# Side-chain swaps in a minibinder against a phosphoesterase

A tryptophan on a β-strand, offering its broad ring as a packing surface, was the landmark of this site on a phosphoesterase from Lentisphaeria. A 66-residue minibinder was modelled against it. All structures and binding outcomes here came from computation, not experiment.

Target sequence: MKILFFSDSHGSTEALGNLTLRIAAEKPDLIVMLGDALYHGPRNALPGKYDAKKAAEMLNIYKKKIIAVRGNCDSEVDQMMLEYPIMSDYSTVWADGQRFFLTHGHIWNGENVPPVTDGTILAHGHTHIPVLEQKHGLIIFNPGSIAIPKQENLPTYGIWDNGILSVRTLKDGSIYREMQLSFR

Starting binder: DEEEEEERLEEEIDAIMRESGGLLNEEEYRRVMRLVSKLSRFVRVRVRTHRKKGKYPVILSFRKYQ

Predicted starting complex, target first:
């Protein structure tokens, strides 16, 4: 099973345009949006080609494949524009025998882990910093931001492909981080 | 105490999901749906699934009540 993760698009049509090219290349079975879809918030500069209405239209192309969680910048107005549920606080997914706990990261994250079974992948965004590490019996996974990368990181997204978890550059899908989890 | 019951119900669902690898047979699916029904007293639960070749891939999404 192949899952594409992205986060913190913040209404950037430039980032979403690049993401569309990555989705076409990756051909994922499931897409995970980890929140902060349409609004950049008062703490961020405007992302490239900001247009919340057009960004919603671009995202809605994938409405049948997306599972989303609520980011701190996501509101009821944003939900009115998106044709799939975006307001869940967390979700659970099982793929290839691997448990994923999906959240935005403003509540549960690598510093404040949820009460989940060891070996769970905690997938989150919020910080705009890609993370792929083992910590506190969990795998902490942040695909980074496709729009507003921080700490001199590149724009990135995430891939789960049959036991391999990776962070990849948005530009061309090159491996930025990688972890082999399961042949077991 | 209510938080403990919520966690216990989520752990029971996780145990079934772990044993099945996330692809439930019909009996396992009915067991999970019963647990989701009990869990809904504490948290709003959205279930995403479709039956395929006698199996149920299940995704659960949660939102705290307002």
């Amino acid at each position: 099973m192949k899952i594409l993760f992205f986060s913190d698009s913040h209404g950037s049509t430039e980032a979403l345009g690049n993401l569309t090219l990555r989705i076409a290349a990756e051909k994922p079975d499931l897409i995970v949006m980890l929140g902060d879809a349409l609004y950049h918030g008062p703490r961020n500069a405007l992302p490239g080609k900001y247009d919340a209405k057009k960004a919603a239209e671009m995202l809605n192309i994938y409405k049948k494949k997306i599972i989303a969680v609520r980011g701190n910048c996501d509101s009821e107005v944003d939900q009115m524009m998106l044709e799939y549920p975006i307001m869940s606080d967390y979700s659970t997914v099982w793929a290839d025998g691997q448990r994923f706990f999906l959240t935005h990261g403003h509540i549960w994250n690598g510093e404040n882990v949820p009460p989940v079974t060891d070996g769970t992948i905690l997938a989150h965004g919020h910080t705009h910093i890609p993370v792929l590490e083992q910590k506190h019996g969990l795998i902490i996974f942040n695909p980074g931001s496709i729009a507003i990368p921080k700490q001199e990181n590149l724009p990135t997204y995430g891939i789960w492909d049959n036991g391999i978890l990776s962070v990849r550059t948005l530009k061309d899908g090159s491996i930025y981080r990688e972890m082999q989890l399961s042949f077991r | 105490d209510e938080e403990e019951e919520e966690e216990r119900l989520e752990e029971e669902i996780d145990a079934i999901m772990r044993e099945s690898g996330g692809l439930l047979n019909e009996e396992e699916y009915r067991r999970v749906m019963r647990l989701v029904s009990k869990l809904s007293r504490f948290v709003r639960v959205r279930v995403r699934t479709h039956r395929k070749k006698g199996k149920y891939p299940v995704i659960l999404s949660f939102r705290k009540y307002q």

The binder's first helix lay against the target's Trp94 and Arg99, while its second strand paired backbone to backbone with target Asp89, Tyr90 and Thr92. Each design was made from the parent, meaning the best binder so far.

## H50M

The H50M variant was built from the starting binder and was predicted to be much the weaker of the two. Neither histidine nor methionine held a steady target contact from this loop position. The binder shifted, however: its Leu60 lost backbone pairing with target Thr92, and Glu10 and Glu11 replaced Asp14 as salt-bridge partners of target Arg99. The local contacts did not explain the shift.

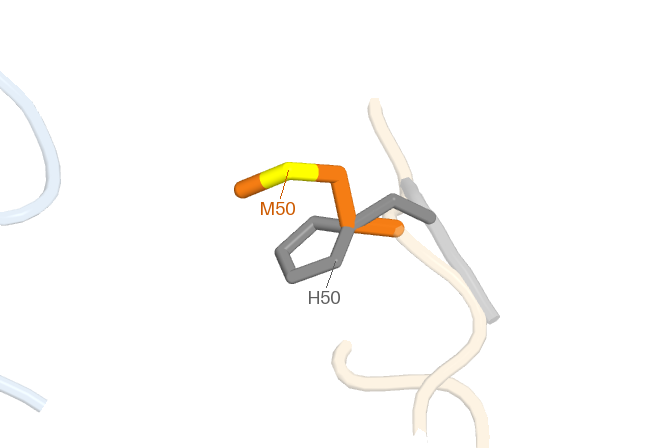
H50M, with the old binder laid onto the new pose, the old side chain gray and the new orange; target residues, blue in other close-ups, are too distant to draw. Here and below, any dashes link polar atoms that lie close in one sampled model; the text follows the consensus of the predictions, so the two can differ.

## M17Q/H50M/K64R

The thing to know about M17Q/H50M/K64R is that it strengthened the predicted interaction, so it became the parent. Binder Gln17 still rested on target Trp94, Arg64 kept the backbone hydrogen bond to target Asp89, and Met50 now reached target Met1. Since H50M alone had fared badly, its effect apparently depended on its companions, and no single swap could be credited.

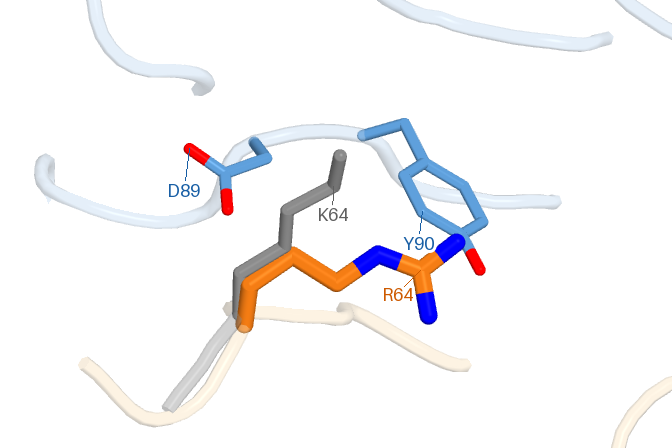
K64R beside target Asp89 and Tyr90.

## K52I

Relative to the parent, K52I was expected to bind better, and it was carried forward. Binder Lys52 had lacked a steady contact, whereas Ile52 settled against target Asp29. A compact hydrophobic side chain may have seated this loop better than a flexible, charged one. Elsewhere, binder Asp14 gained a hydrogen bond and packing with target Trp94, and Gly21 bonded to the backbone of target Asp96, although Glu10 lost its hydrogen bond to target Tyr90.

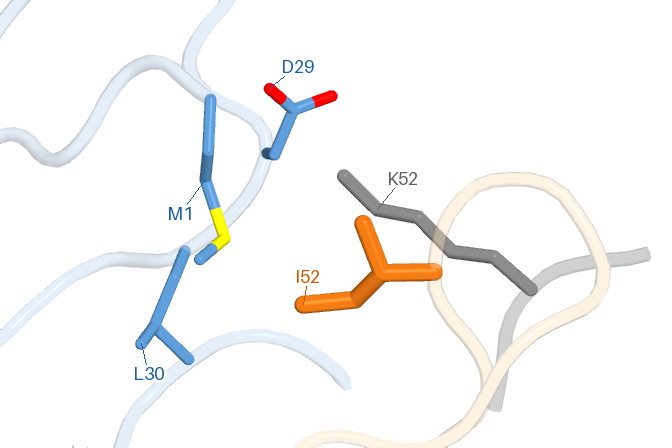
K52I near target Met1, Asp29 and Leu30, with the old binder laid onto the new pose.

## L60H

With L60H in place, the modelled binder fell far short of the parent and could not be placed reliably. Binder Leu60 had paired with target Thr92 through its backbone, which histidine could also do in principle. Perhaps the polar ring disturbed the packing that positioned the strand.

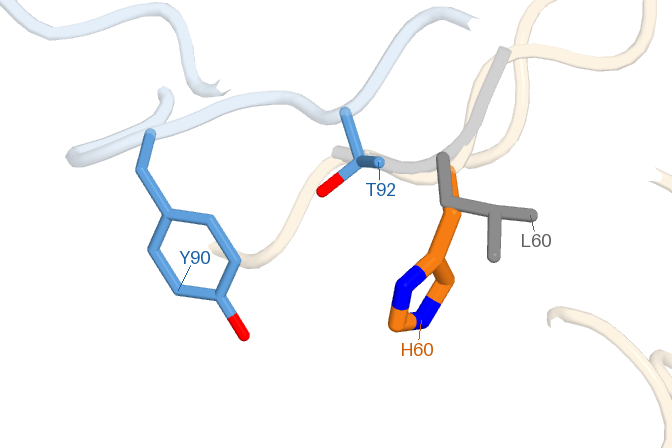
L60H beside target Tyr90 and Thr92.

## R48Q/S61H

For R48Q/S61H, the computed call was better binding, and this design became the parent. Binder Arg48 had hydrogen-bonded to the target backbone at Lys63 and Ile66; Gln48 kept the latter bond and packed against target Ile67. Binder Ser61 had bonded only to target Ser91, while His61 bonded to and packed against both Ser88 and Ser91, plausibly because its ring reached farther.

Binder Ile52 also gained target Leu30, and Gln66 formed hydrogen bonds with target Met87 and Asp89. The two swaps' shares in the gain remained unresolved.

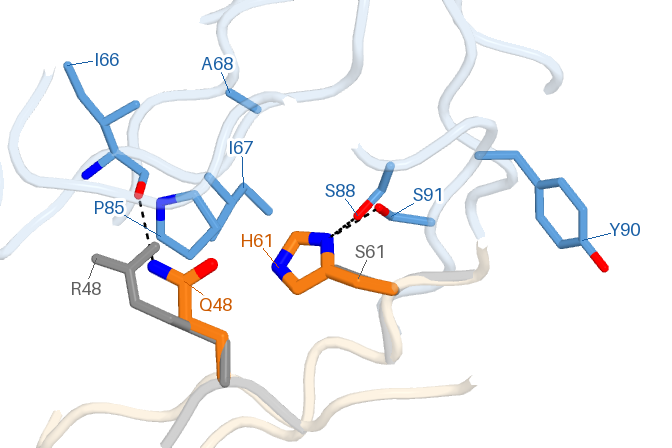
R48Q/S61H with target residues including Ile66, Ile67, Ser88 and Ser91.

## L60F

Built from the new parent, L60F was predicted to be a far weaker binder. Its backbone bond to target Thr92 survived, but binder Gln48 came off target Ile67 and Arg64 lost its hold on target Tyr90, despite new contacts elsewhere. With both histidine and phenylalanine faring badly, position 60 seemed to need leucine's shape, and not just hydrophobicity.

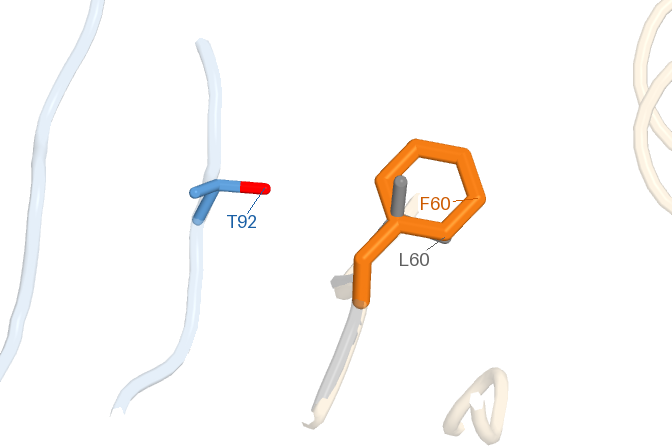
L60F beside target Thr92.

## I52E/R64Q

The main point about I52E/R64Q is that it greatly weakened the computed interaction, leaving no dependable pose. Binder Ile52 had packed against target Asp29 and Leu30, and Arg64 had engaged target Asp89 and Tyr90. A glutamate beside Asp29 might be repelled, and glutamine has less reach than arginine, so either swap could have contributed.

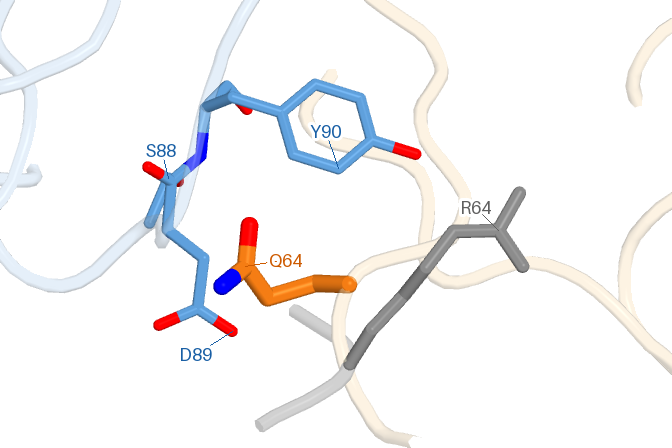
R64Q near target Ser88, Asp89 and Tyr90, with the variant laid onto the parent's pose.

## D14E/F62L

Compared with the parent, D14E/F62L was expected to bind far worse. Binder Glu14 retained the salt bridge to target Arg99 but lacked aspartate's hydrogen bond to Trp94. Leu62 kept phenylalanine's backbone bonds and its packing against target Tyr90, yet binder Arg64 and Tyr65 lost contacts nearby. The longer acid or the missing aromatic ring may have upset the fit.

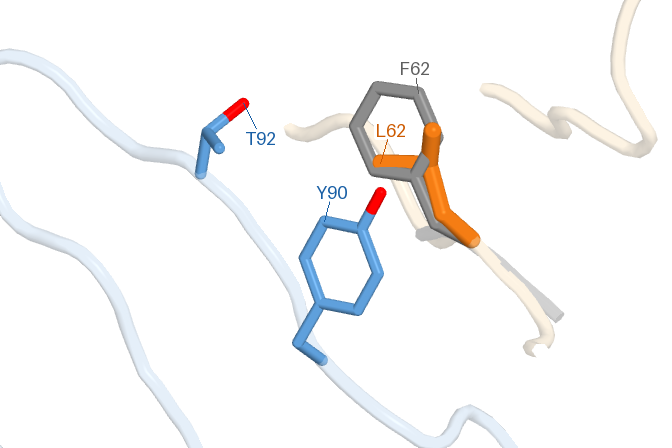
F62L beside target Tyr90 and Thr92.

## I52K

With I52K in place, the binder was predicted to underperform the parent by a wide margin. Restoring lysine gave up the packing against target Asp29 and Leu30, and no steady salt bridge replaced it. Binder Leu23, Gln48 and Tyr65 also lost contacts, supporting the idea that Ile52 steadied the wider interface.

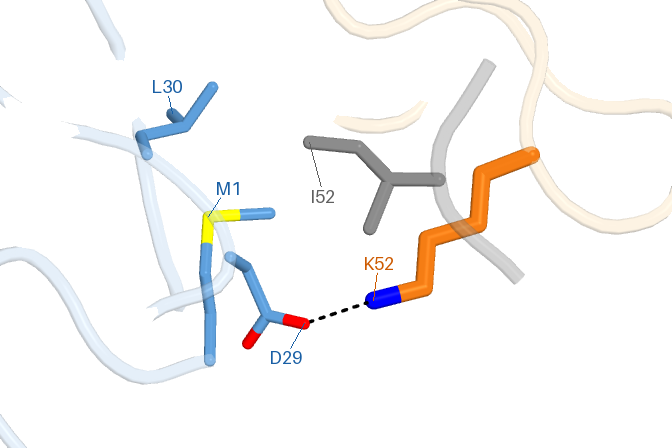
I52K near target Met1, Asp29 and Leu30.

## K53L

The computed call on K53L was far worse binding. Binder Lys53 had only grazed target Asp29, and leucine found no steady partner. Farther away, binder Arg64 left target Tyr90 to pack against Asp89 and Ile107. Lysine may have supplied a loose electrostatic attraction, but its slight contact hardly explained so large a loss.

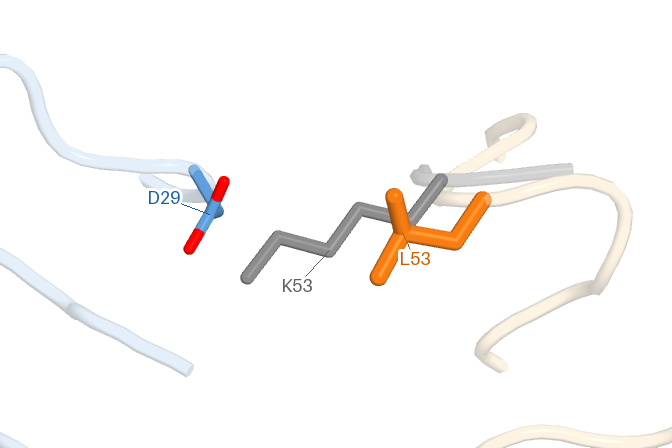
K53L near target Asp29.

## Q48N

Made from the same parent, Q48N was the weaker binder in the prediction. Binder Asn48 lost the hydrogen bond to the backbone of target Ile66 and only brushed Ile67. Asparagine carries the same amide on a chain one carbon shorter, so reach was the likely problem. A new salt bridge between binder Lys53 and target Asp29 did not compensate.

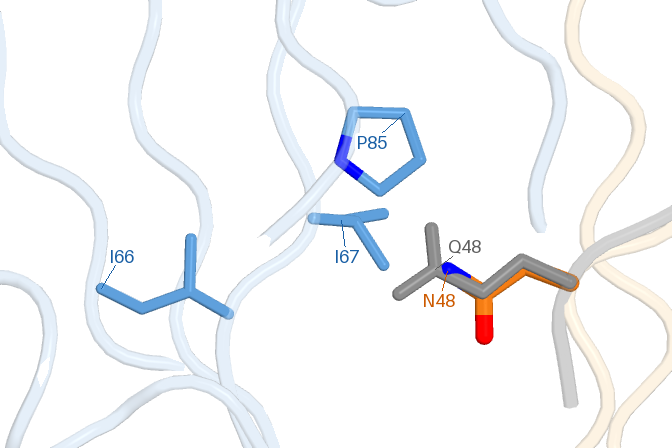
Q48N beside target Ile66, Ile67 and Pro85.

## G21Q/G22V/R63I

What mattered about G21Q/G22V/R63I was that it sharply weakened the modelled interaction. Binder Gly21 had formed backbone hydrogen bonds with target Asp96 and Gly97, which Gln21 lost. Val22 gained packing against target Ala95 and Asp96, while position 63 remained marginal. Glycine permits backbone angles that other residues resist, so the loop may have lost a useful shape.

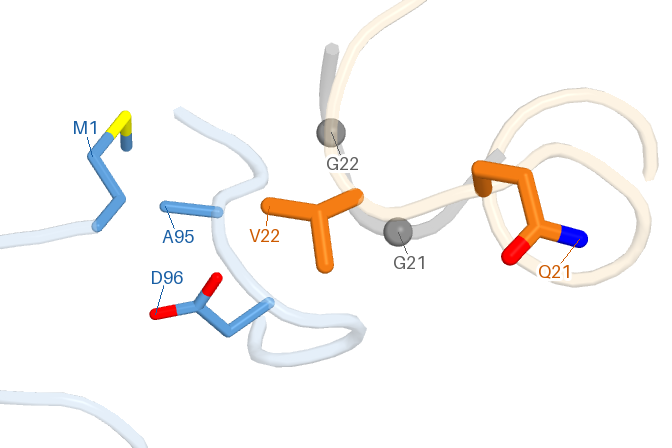
G21Q/G22V near target Met1, Ala95 and Asp96, with the old binder laid onto the new pose.

## G22R/K53T/R64A

Relative to the parent, G22R/K53T/R64A was predicted to bind far worse, and its placement was uncertain. The swaps added bulk where binder Gly22 had skimmed target Trp94, removed a positive charge near target Asp29, and cut away the arginine that had held target Tyr90. Any of these could have mattered.

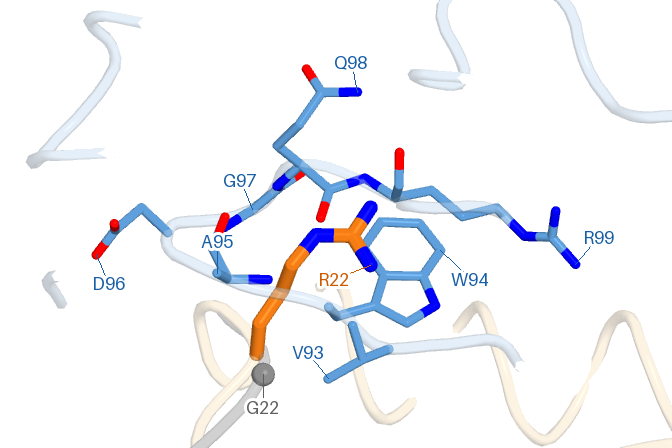
G22R near the target stretch from Val93 to Arg99, with the variant laid onto the parent's pose.

## D14I/I52K/F62M

Carrying D14I/I52K/F62M, the binder trailed the parent badly in the calculation, and no trustworthy pose emerged. Isoleucine could not reproduce binder Asp14's polar bonds to target Trp94 and Arg99, and methionine removed the ring that had met target Tyr90. Since I52K alone had already been very costly, this design said little about the other swaps.

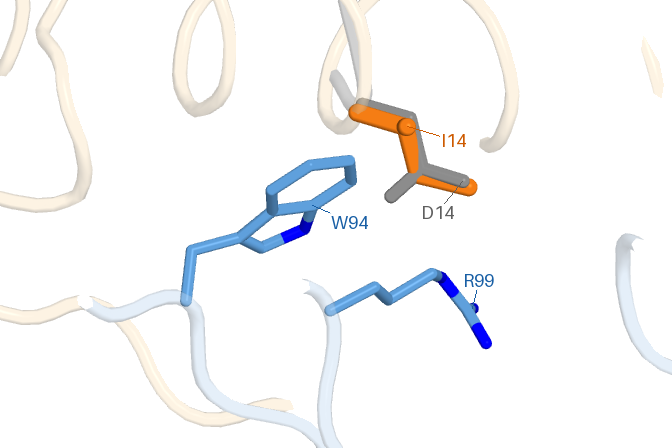
D14I beside target Trp94 and Arg99, with the variant laid onto the parent's pose.

## L23F/K53L

For L23F/K53L, the predicted verdict was much worse binding. Binder Leu23 had packed against target Met1, which the larger Phe23 scarcely touched. Leu53 now met target Met1 and Asp29, but binder Gly21 lost its backbone bonds to the target. Phenylalanine may have displaced that loop, although K53L had also fared badly alone.

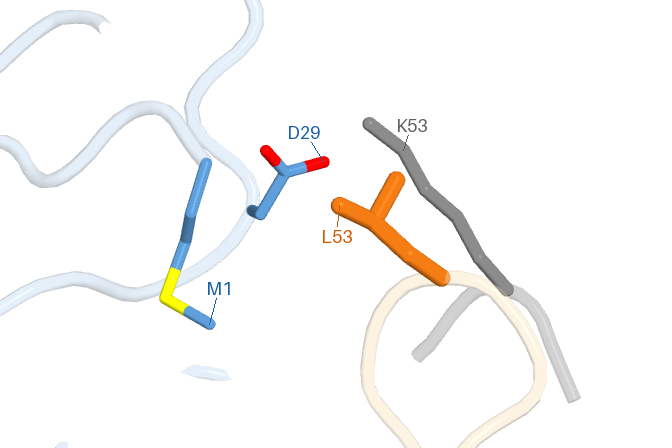
K53L near target Met1 and Asp29.

## G21N/Q48L

The G21N/Q48L design was computed to be far weaker than its parent, with no reliable placement. Leucine lacked the amide through which binder Gln48 had bonded to target Ile66, and asparagine replaced the glycine beside target Asp96 and Gly97. Both sets of hydrogen bonds were plausibly at stake.

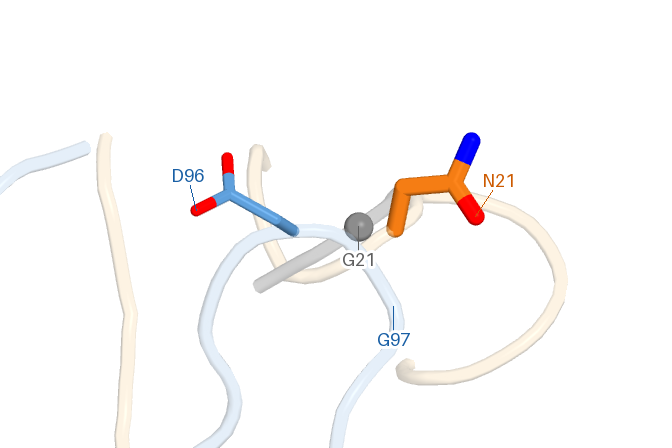
G21N near target Asp96 and Gly97, with the variant laid onto the parent's pose.

## I52L/F62V/Y65L

The thing to know about I52L/F62V/Y65L is that it greatly weakened predicted binding. In a shifted pose, binder Leu52 kept target Asp29 but missed Leu30, and Val62 lost backbone pairing with target Asp89. Binder Tyr65 had engaged target Asp89, Ile107 and Trp108, whereas Leu65 held none of them. Losing tyrosine's ring and hydroxyl probably hurt, though that swap was never isolated.

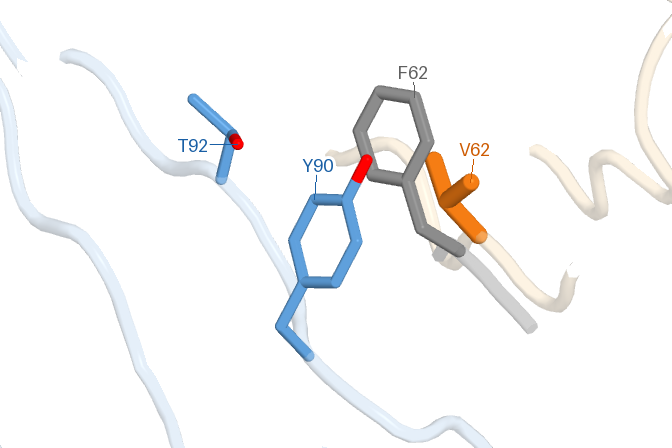
F62V beside target Tyr90 and Thr92.

## Q17I/Q66W

Against the parent, Q17I/Q66W was expected to bind worse. Binder Ile17 still rested on target Trp94, but Asp14 lost its hydrogen bond to that ring. Binder Trp66 packed against target Ser88, giving up glutamine's hydrogen bonds to target Asp89 and the Met87 backbone. The new packing may have been a poor exchange for those polar contacts.

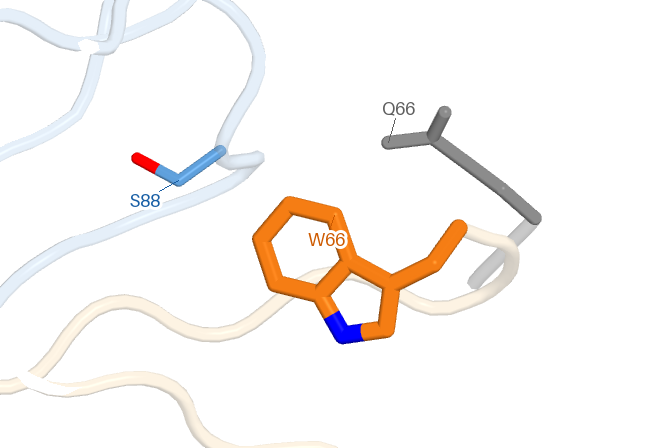
Q66W beside target Ser88, with the old binder laid onto the new pose.

## The resulting binder

The best design carried M17Q/R48Q/H50M/K52I/S61H/K64R. It was predicted to bind far better than the starting binder, and its interface was modelled with confidence.

Final sequence: DEEEEEERLEEEIDAIQRESGGLLNEEEYRRVMRLVSKLSRFVRVRVQTMRIKGKYPVILHFRRYQ

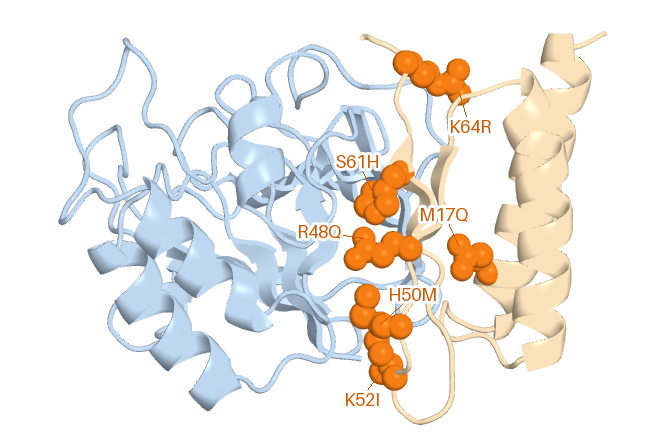
The whole final complex, with the target pale blue, the binder pale orange and side chains that differ from the start as orange spheres.

## What this target wanted

The predictions favored a binder strand paired with target Asp89, Tyr90 and Thr92. That strand carried leucine at 60, a histidine at 61 reaching target Ser88 and Ser91, and phenylalanine at 62. Beyond it, binder Arg64, Tyr65 and Gln66 added hydrogen bonds and packing. At target Trp94 and Arg99, the short acid Asp14 served both partners, with binder Gln17 and Arg18 against the ring and Gly21 bonding to the neighbouring target loop. Apart from Leu60, these preferences rested on modelled contacts or combined swaps.

Single swaps gave firmer evidence. They favored a hydrophobic isoleucine at binder position 52 against target Asp29 and Leu30, lysine at 53, and an amide at 48 long enough to reach the backbone of target Ile66. The predictions argued against rings at 60, lysine at 52, leucine at 53 and a shorter amide at 48, and more tentatively against replacing the binder's glycines at 21 and 22.